# Side-chain changes in a minibinder against Peptidase E

The target is Peptidase E from a Flavobacteriaceae bacterium.

Target sequence: MMYKINVFFISTGFVLWTLMNFSQTRALTQSQVHKFYVSTANIEFNPSTNNLEIIQRIFTDDIENLLRARYGAQIKLGAVNEAEENAELIKRYVLNQWTIKNNNQDLVLNYLGHQYDIDQVKIFIEVPINGSLAELFFENKTLFDLTSDQQNILHVKVGDERKSLLLFSENPNGVLNFN

Starting binder: DDDDDDYFFRVLEFLLENFAEFLRDDDDDDNFDFDFNGADDERSRFIRRLFRRFKRALKNGGVDPEDFLEDFLRR

Predicted starting complex, target first:
Amino acid sequence: MMYKINVFFISTGFVLWTLMNFSQTRALTQSQVHKFYVSTANIEFNPSTNNLEIIQRIFTDDIENLLRARYGAQIKLGAVNEAEENAELIKRYVLNQWTIKNNNQDLVLNYLGHQYDIDQVKIFIEVPINGSLAELFFENKTLFDLTSDQQNILHVKVGDERKSLLLFSENPNGVLNFN
Amino acid sequence: DDDDDDYFFRVLEFLLENFAEFLRDDDDDDNFDFDFNGADDERSRFIRRLFRRFKRALKNGGVDPEDFLEDFLRR
Repeated sequence: MMYKINVFFISTGFVLWTLMNFSQTRALTQSQVHKFYVSTANIEFNPSTNNLEIIQRIFTDDIENLLRARYGAQIKLGAVNEAEENAELIKRYVLNQWTIKNNNQDLVLNYLGHQYDIDQVKIFIEVPINGSLAELFFENKTLFDLTSDQQNILHVKVGDERKSLLLFSENPNGVLNFN
Repeated sequence: DDDDDDYFFRVLEFLLENFAEFLRDDDDDDNFDFDFNGADDERSRFIRRLFRRFKRALKNGGVDPEDFLEDFLRR
């Protein structure tokens, strides 16, 4: 008896939960009118270590909203008594959004940590390069799962060359060639 | 409306602060590729124009992102 009632309420609750989340998402979009949803990543090749060094900047409120939607409304980033488990949630989320290749070979991303800076979180990532750096593939889907209006700007410096990518949900990756 | 404009201004200021940091120690304009994958939608054109004008203003004697944006958004 309890089991059959629970199945009924789960099905009805899922539909209602979906409608409530859709309505809540629309209300948040209407009440928080951003003209741009953006993040940046400054990426520099360090020839002394043979690593790409990445500093990614995300508005703290934006990634907090994403984590709250996925893991619970109690999540709060950057507070003095911030929960320790937030660091692992940030790490897992961020690393899952990146794919980086050199000459068509997948690279390993080493997450170094994060820092809060006023209204942003800074993410530090190190990426060892195997072989000679030439053709870099970048995919960065950060916060495309929060809003389709998100844009991710990558600024990449290799030696004296500086190149940039603008990524968005319909075009989440790009290729940069360096001599 | 003013709060929305302030937030929009803050986002653009953030983009320019970050871009200025990326451009630090750059003496050579020709080594920057600014073509965002050939994207030609309105947001891509706006960002490209924003960055090109800001880079030019930095080269011509430097400018605070806040002061630049006040002029840029005034039209």

All structures and binding outcomes here are computed predictions, not laboratory measurements.

## F32W, S44K and F51L

Binder F32, on the strand, packs against target R162. In helix 2, S44 grazes target L166 and F51 rests on target I153 and H155. It seems that these mutations together are highly unfavorable to predicted binding. No reliable pose emerges, so their effects cannot be separated.

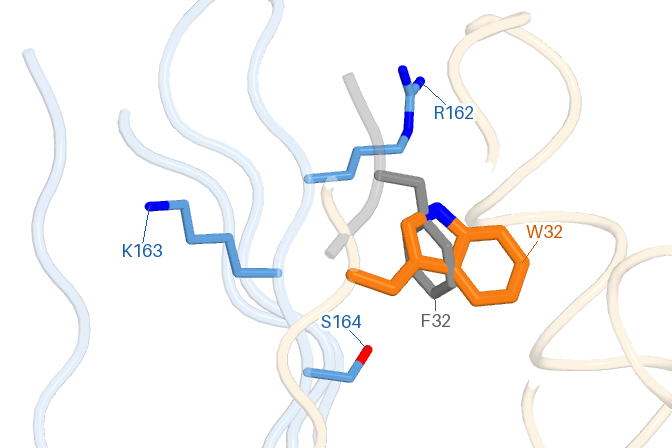
F32W near target R162, K163 and S164, with the old side chain gray, the new one orange and target residues blue. Each close-up shows one of several predicted models, with close polar atoms joined by dashes; the text goes by what most predictions agree on, which may be fewer bonds.

## N18H

Binder N18, in helix 1, packs on target T40 and hydrogen-bonds to T40 and N42. In the N18H mutant, predicted recognition is far poorer than in the starting design. The binder cannot be placed with confidence, perhaps because the ring is too bulky for this site.

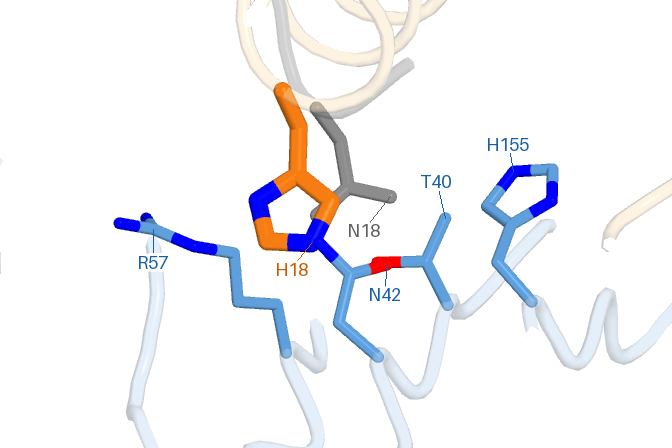
N18H near target T40, N42, R57 and H155.

## R43G

From helix 2, binder R43 packs on target D149 and Q151, forming a salt bridge and a hydrogen bond with D149. According to the structural model, R43G sharply decreases binding. Glycine cannot make these side-chain contacts and may also loosen the helix.

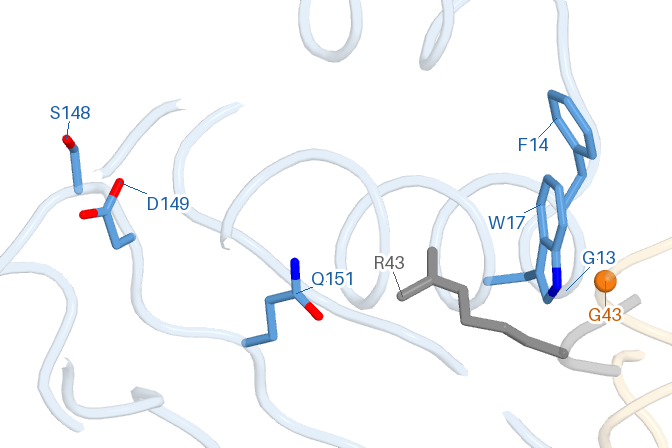
R43G near target S148, D149 and Q151.

## Y7L

Binder Y7, in helix 1, only brushes target F59 and D62. Were the binder to take on Y7L, the predicted result would be a large loss of binding. Leucine finds no lasting contact, the pose shifts, and binder R43 loses its salt bridge. Tyrosine's faint contacts do not explain so large an effect.

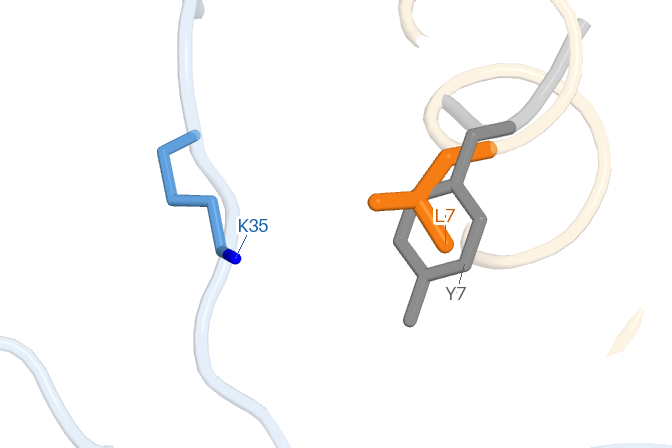
Y7L near target K35.

## N18G, F22S and R43L

Binder N18 bonds to target T40 and N42, and R43 pairs with target D149. F22, late in helix 1, lies across target H155, V156, K157 and R162. This combination is likely a major setback. In the shifted pose, S22 packs only on H155 and L43 cannot pair with D149, and either loss could contribute.

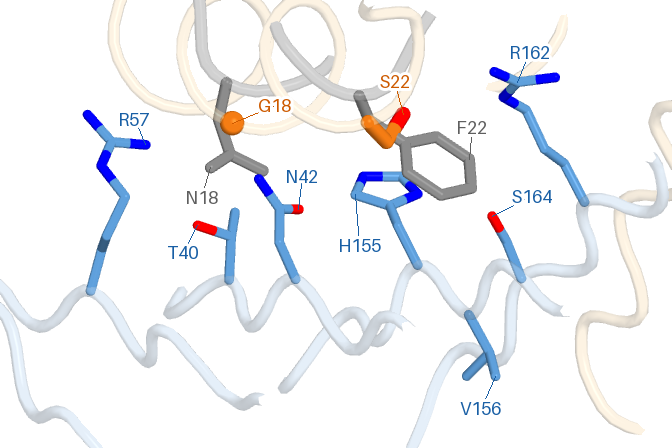
F22S and N18G near target T40, N42, H155 and R162.

## F32Y

Binder F32 packs on target R162. It seems that F32Y is favorable to predicted binding, and this mutant becomes the current lead. Tyrosine keeps that packing and also reaches target S164 with a hydrogen bond, while binder N37 gains a bond to the backbone of target L166. The added hydroxyl probably helps secure the binder's strand against the target's.

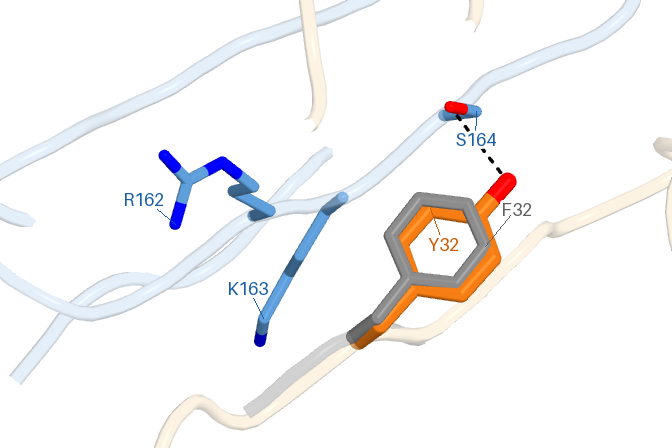
F32Y near target R162, K163 and S164.

## V11N, L12P and F19Y

In helix 1, binder V11 packs on target F36 and F59, L12 has no regular partner, and F19 meets target H155. In this mutant, predicted recognition is much poorer than in the current lead. Y19 stays on H155, but N11 leaves the aromatic patch, the pose moves, and binder R10 loses its salt bridge to target D119. A polar residue on that patch and a proline within the helix are both plausible causes.

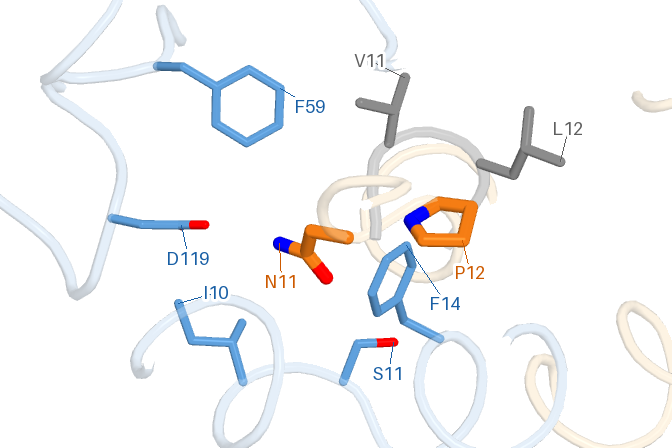
V11N and L12P near target F59 and D119.

## L23T, R24K and D30E

Binder L23, at the end of helix 1, skims target R162. In the following loop, R24 makes a backbone hydrogen bond with R162 and D30 has no stable contact. According to the structural model, these mutations greatly decrease binding. The bond at position 24 disappears, as does the backbone pairing of binder D33 with target S164, suggesting that the loop helps position the strand.

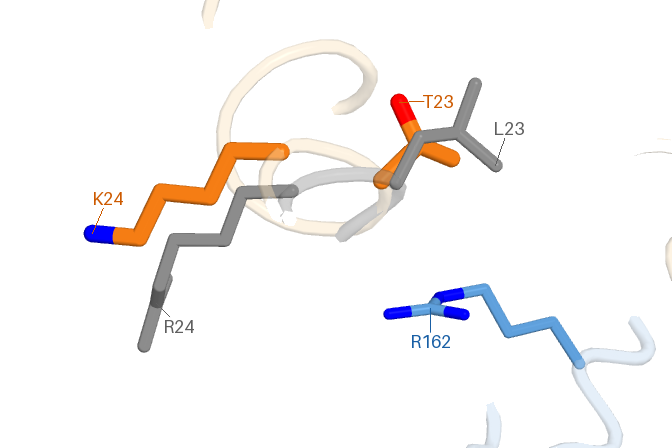
L23T and R24K near target R162.

## F8L, F22S and S44A

Binder F8, in helix 1, packs on target F36. F22 covers target H155 through K157 and R162, and S44 now hydrogen-bonds to target Q151. Were the binder to take on all three mutations, binding would be expected to fall steeply. L8 loses contact, S22 packs only on H155, and A44 cannot bond to Q151. The cost may be shared, though the missing ring at 22 removes the broadest contact.

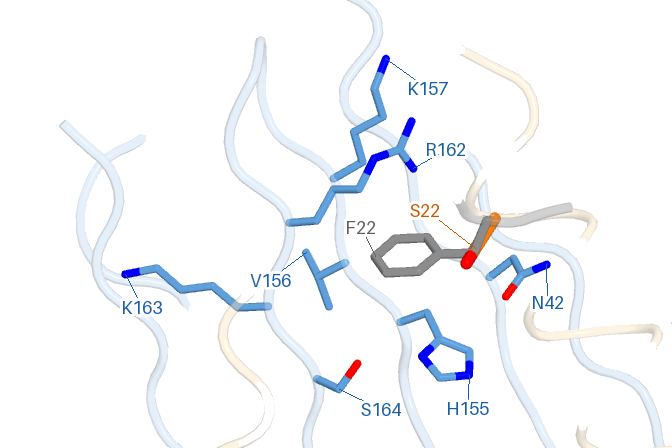
F22S near target H155, V156, K157 and R162.

## F8L, D30E and G38A

Binder F8 sits on target F36. Of the two loop residues, D30 has no consistent partner and G38 lightly touches target F168. This set is likely a severe setback. L8 still reaches F36, but binder F34 and N37 lose packing on target L165, and F34 also leaves L166. The loop may need glycine's flexibility, although G38A is not tested alone.

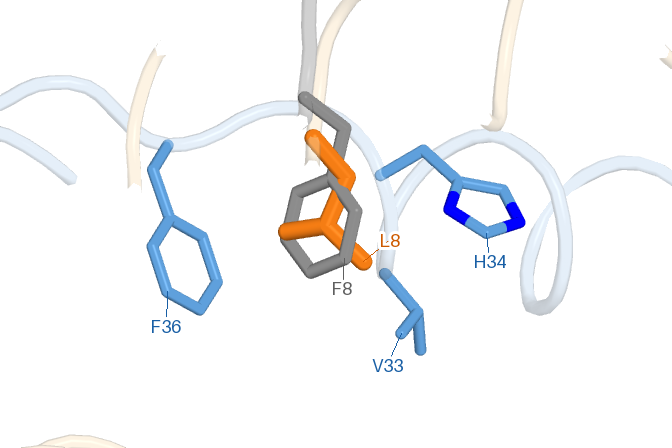
F8L near target V33, H34 and F36.

## F8Y, L23F and F34Y

Binder F8 contacts target F36, L23 grazes target R162, and F34, on the strand, packs on target S164, L165 and L166. It seems that these mutations are strongly unfavorable to predicted binding. Y8 and F23 both pack on the target, but Y34 disengages, the pose shifts, and binder D33 and D35 lose their backbone bonds to S164. A hydroxyl may fit poorly in the largely nonpolar site at 34.

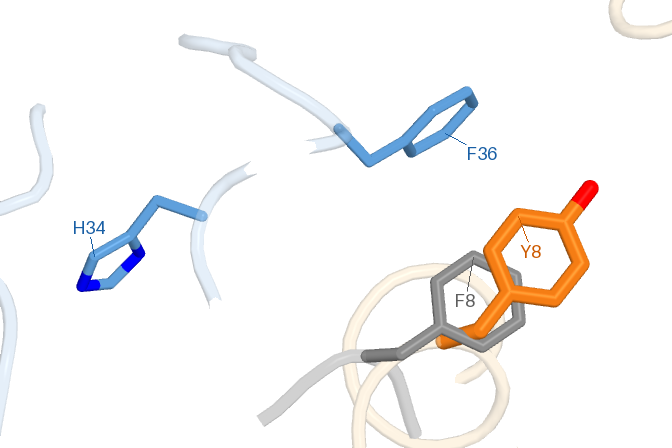
F8Y near target H34 and F36.

## F36T

Binder F36, just past the strand, packs on target L166. In the F36T mutant, predicted recognition is about equal to that of the current lead, which keeps phenylalanine. Threonine makes only glancing contact with target L166 and F168, so a large ring appears dispensable here.

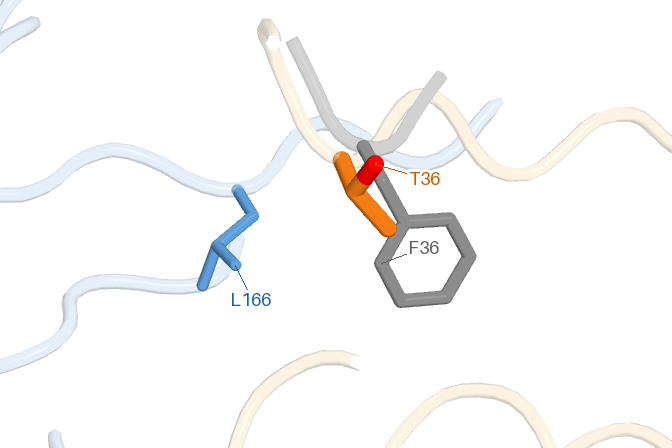
F36T near target L166.

## N18A, N31D and D33E

Binder N18 packs on and hydrogen-bonds to target T40. N31 pairs through its backbone with target R162, and D33 does so with R162 and S164. According to the structural model, these mutations increase binding, and all three enter the current lead.

The backbone pairing survives, and E33 adds packing and a salt bridge with target K163, plausibly through its longer reach. A18 still packs on T40 and makes a backbone hydrogen bond with target N42, so the asparagine amide appears unnecessary. No single mutation can be given the credit.

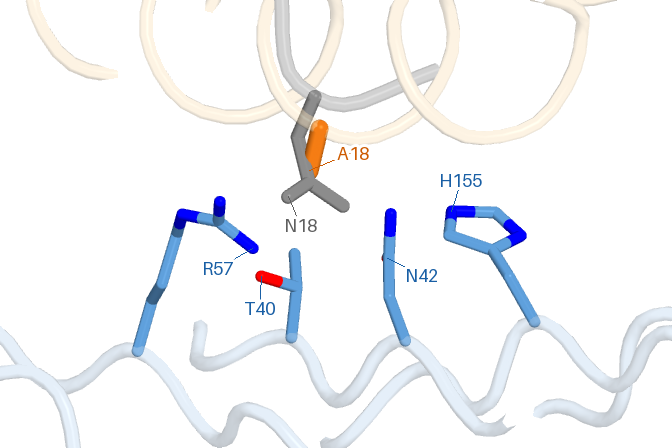
N18A near target T40, N42, R57 and H155.

## F8L

Binder F8 still packs on target F36. Were the current lead to take on F8L alone, the predicted result would be essentially no change in binding, and F8 stays. Leucine touches both V33 and F36 of the target, so an aliphatic side chain seems sufficient. The earlier losses involving F8L may owe more to the accompanying mutations, though the lead has since changed.

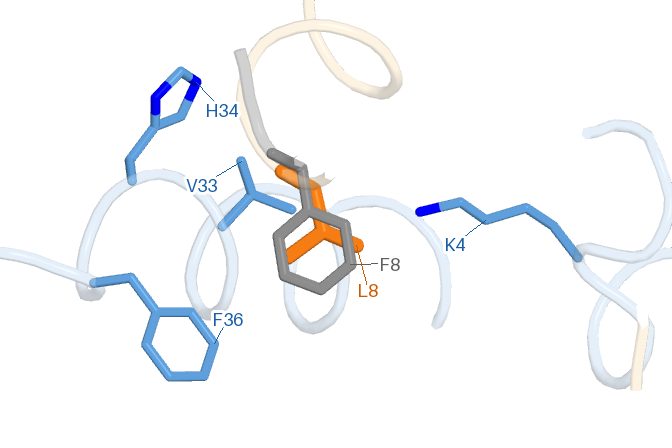
F8L near target K4, V33, H34 and F36.

## F22M

Binder F22 spans target H155, V156, K157 and R162. F22M is likely a major setback. Methionine packs only on H155 and R162, and the backbone hydrogen bonds from binder positions 22, 24 and 31 to R162 all disappear. As the serine mutants also suggest, hydrophobic bulk matters here, and a flat, rigid ring probably fills the site best.

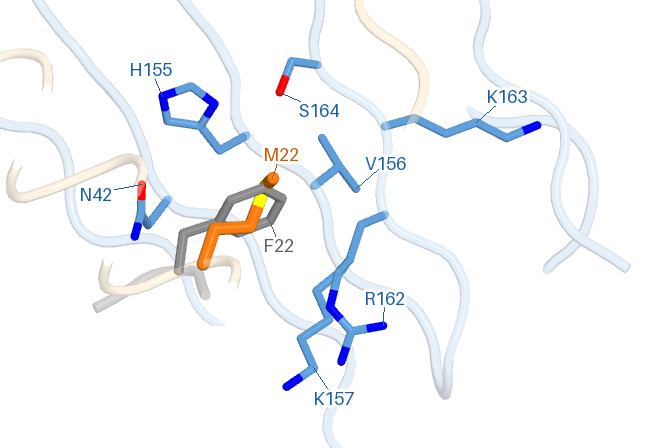
F22M near target H155, V156, K157 and R162.

## D26V

Binder D26, in the loop before the strand, packs on target R162 and forms a salt bridge with it. It seems that D26V is inconsequential for predicted binding, and it is not carried forward. Valine keeps the packing without the charge, implying that this salt bridge adds little.

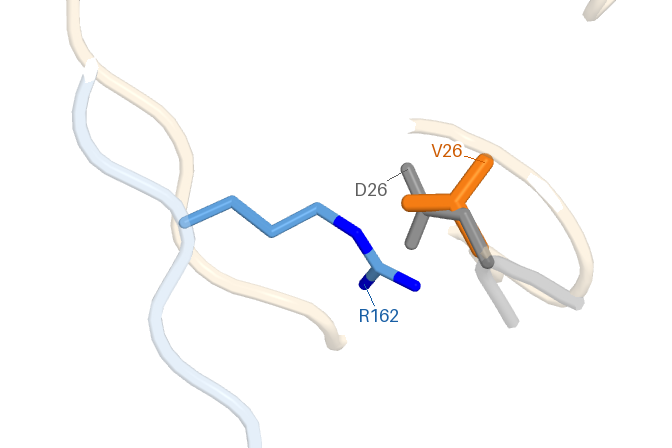
D26V near target R162.

## Y7E

Binder Y7 now hydrogen-bonds to the backbone of target F36. In the Y7E mutant, predicted recognition roughly matches that of the current lead, which retains tyrosine. Glutamate only brushes target K35, so the bond appears optional. The contacts do not explain why leucine fares so differently in the starting design.

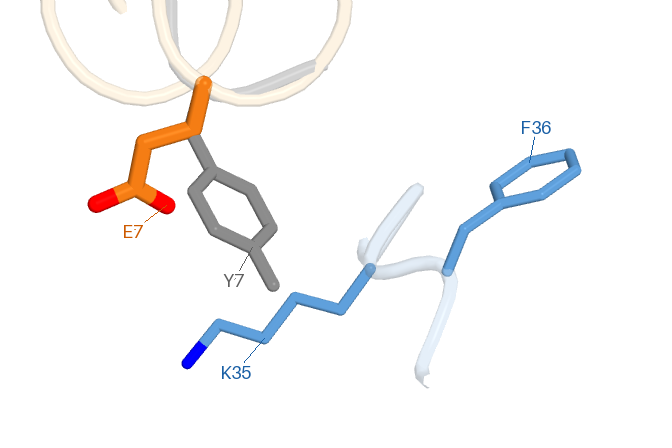
Y7E near target K35 and F36.

## F19L

Binder F19 packs on target H155. According to the structural model, F19L leaves binding about the same, and the current lead stands. Leucine scarcely reaches H155, and binder F51 loses its contact there too, suggesting that neither contact is essential.

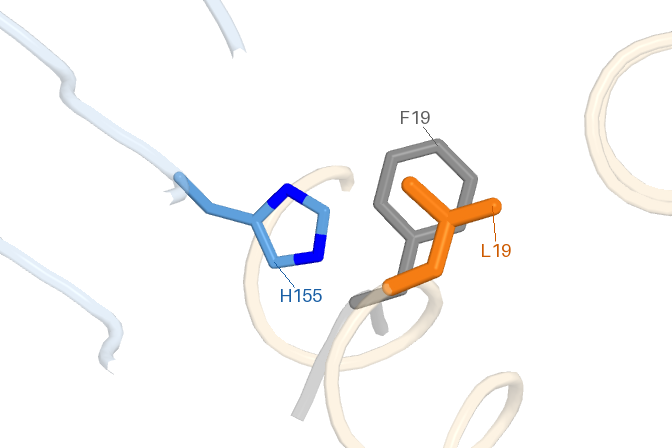
F19L near target H155.

## What the predictions favor

The best design carries N18A, N31D, F32Y and D33E. Its predicted binding is far better than that of the starting binder, and its interface is modelled with confidence.

Best design: DDDDDDYFFRVLEFLLEAFAEFLRDDDDDDDYEFDFNGADDERSRFIRRLFRRFKRALKNGGVDPEDFLEDFLRR

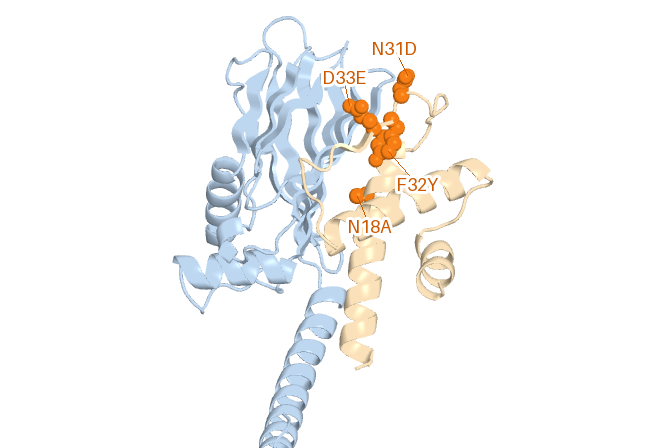
The whole complex, with the target pale blue, the binder pale orange and side chains that differ from the start as orange spheres.

The predictions favor a binder strand whose backbone pairs with target R162, S164 and L166. Along it, tyrosine at 32 has the clearest support, packing on R162 while bonding to S164. Glutamate at 33 suits target K163 and phenylalanine at 34 suits L165 and L166, although both are judged only from combined mutations.

In helix 1, the favored pattern is phenylalanine at 22 across target H155 through K157 and R162, a small residue at 18 against T40, and hydrophobic residues at 8 and 11 on F36. Binder F14 packs broadly around target V38, T40 and F59, but is never varied. In helix 2, arginine at 43 is favored near target D149, even though the best design keeps only its hydrogen bond there.

Binder positions 8, 19, 26 and 36 each tolerate a single substitution, while position 7 accepts glutamate in one design and rejects leucine in another. The predictions argue against histidine at 18, glycine at 43 and loss of the ring at 22. With less certainty, they also discourage proline within helix 1, a hydroxyl at 34, and loop changes that disturb the strand.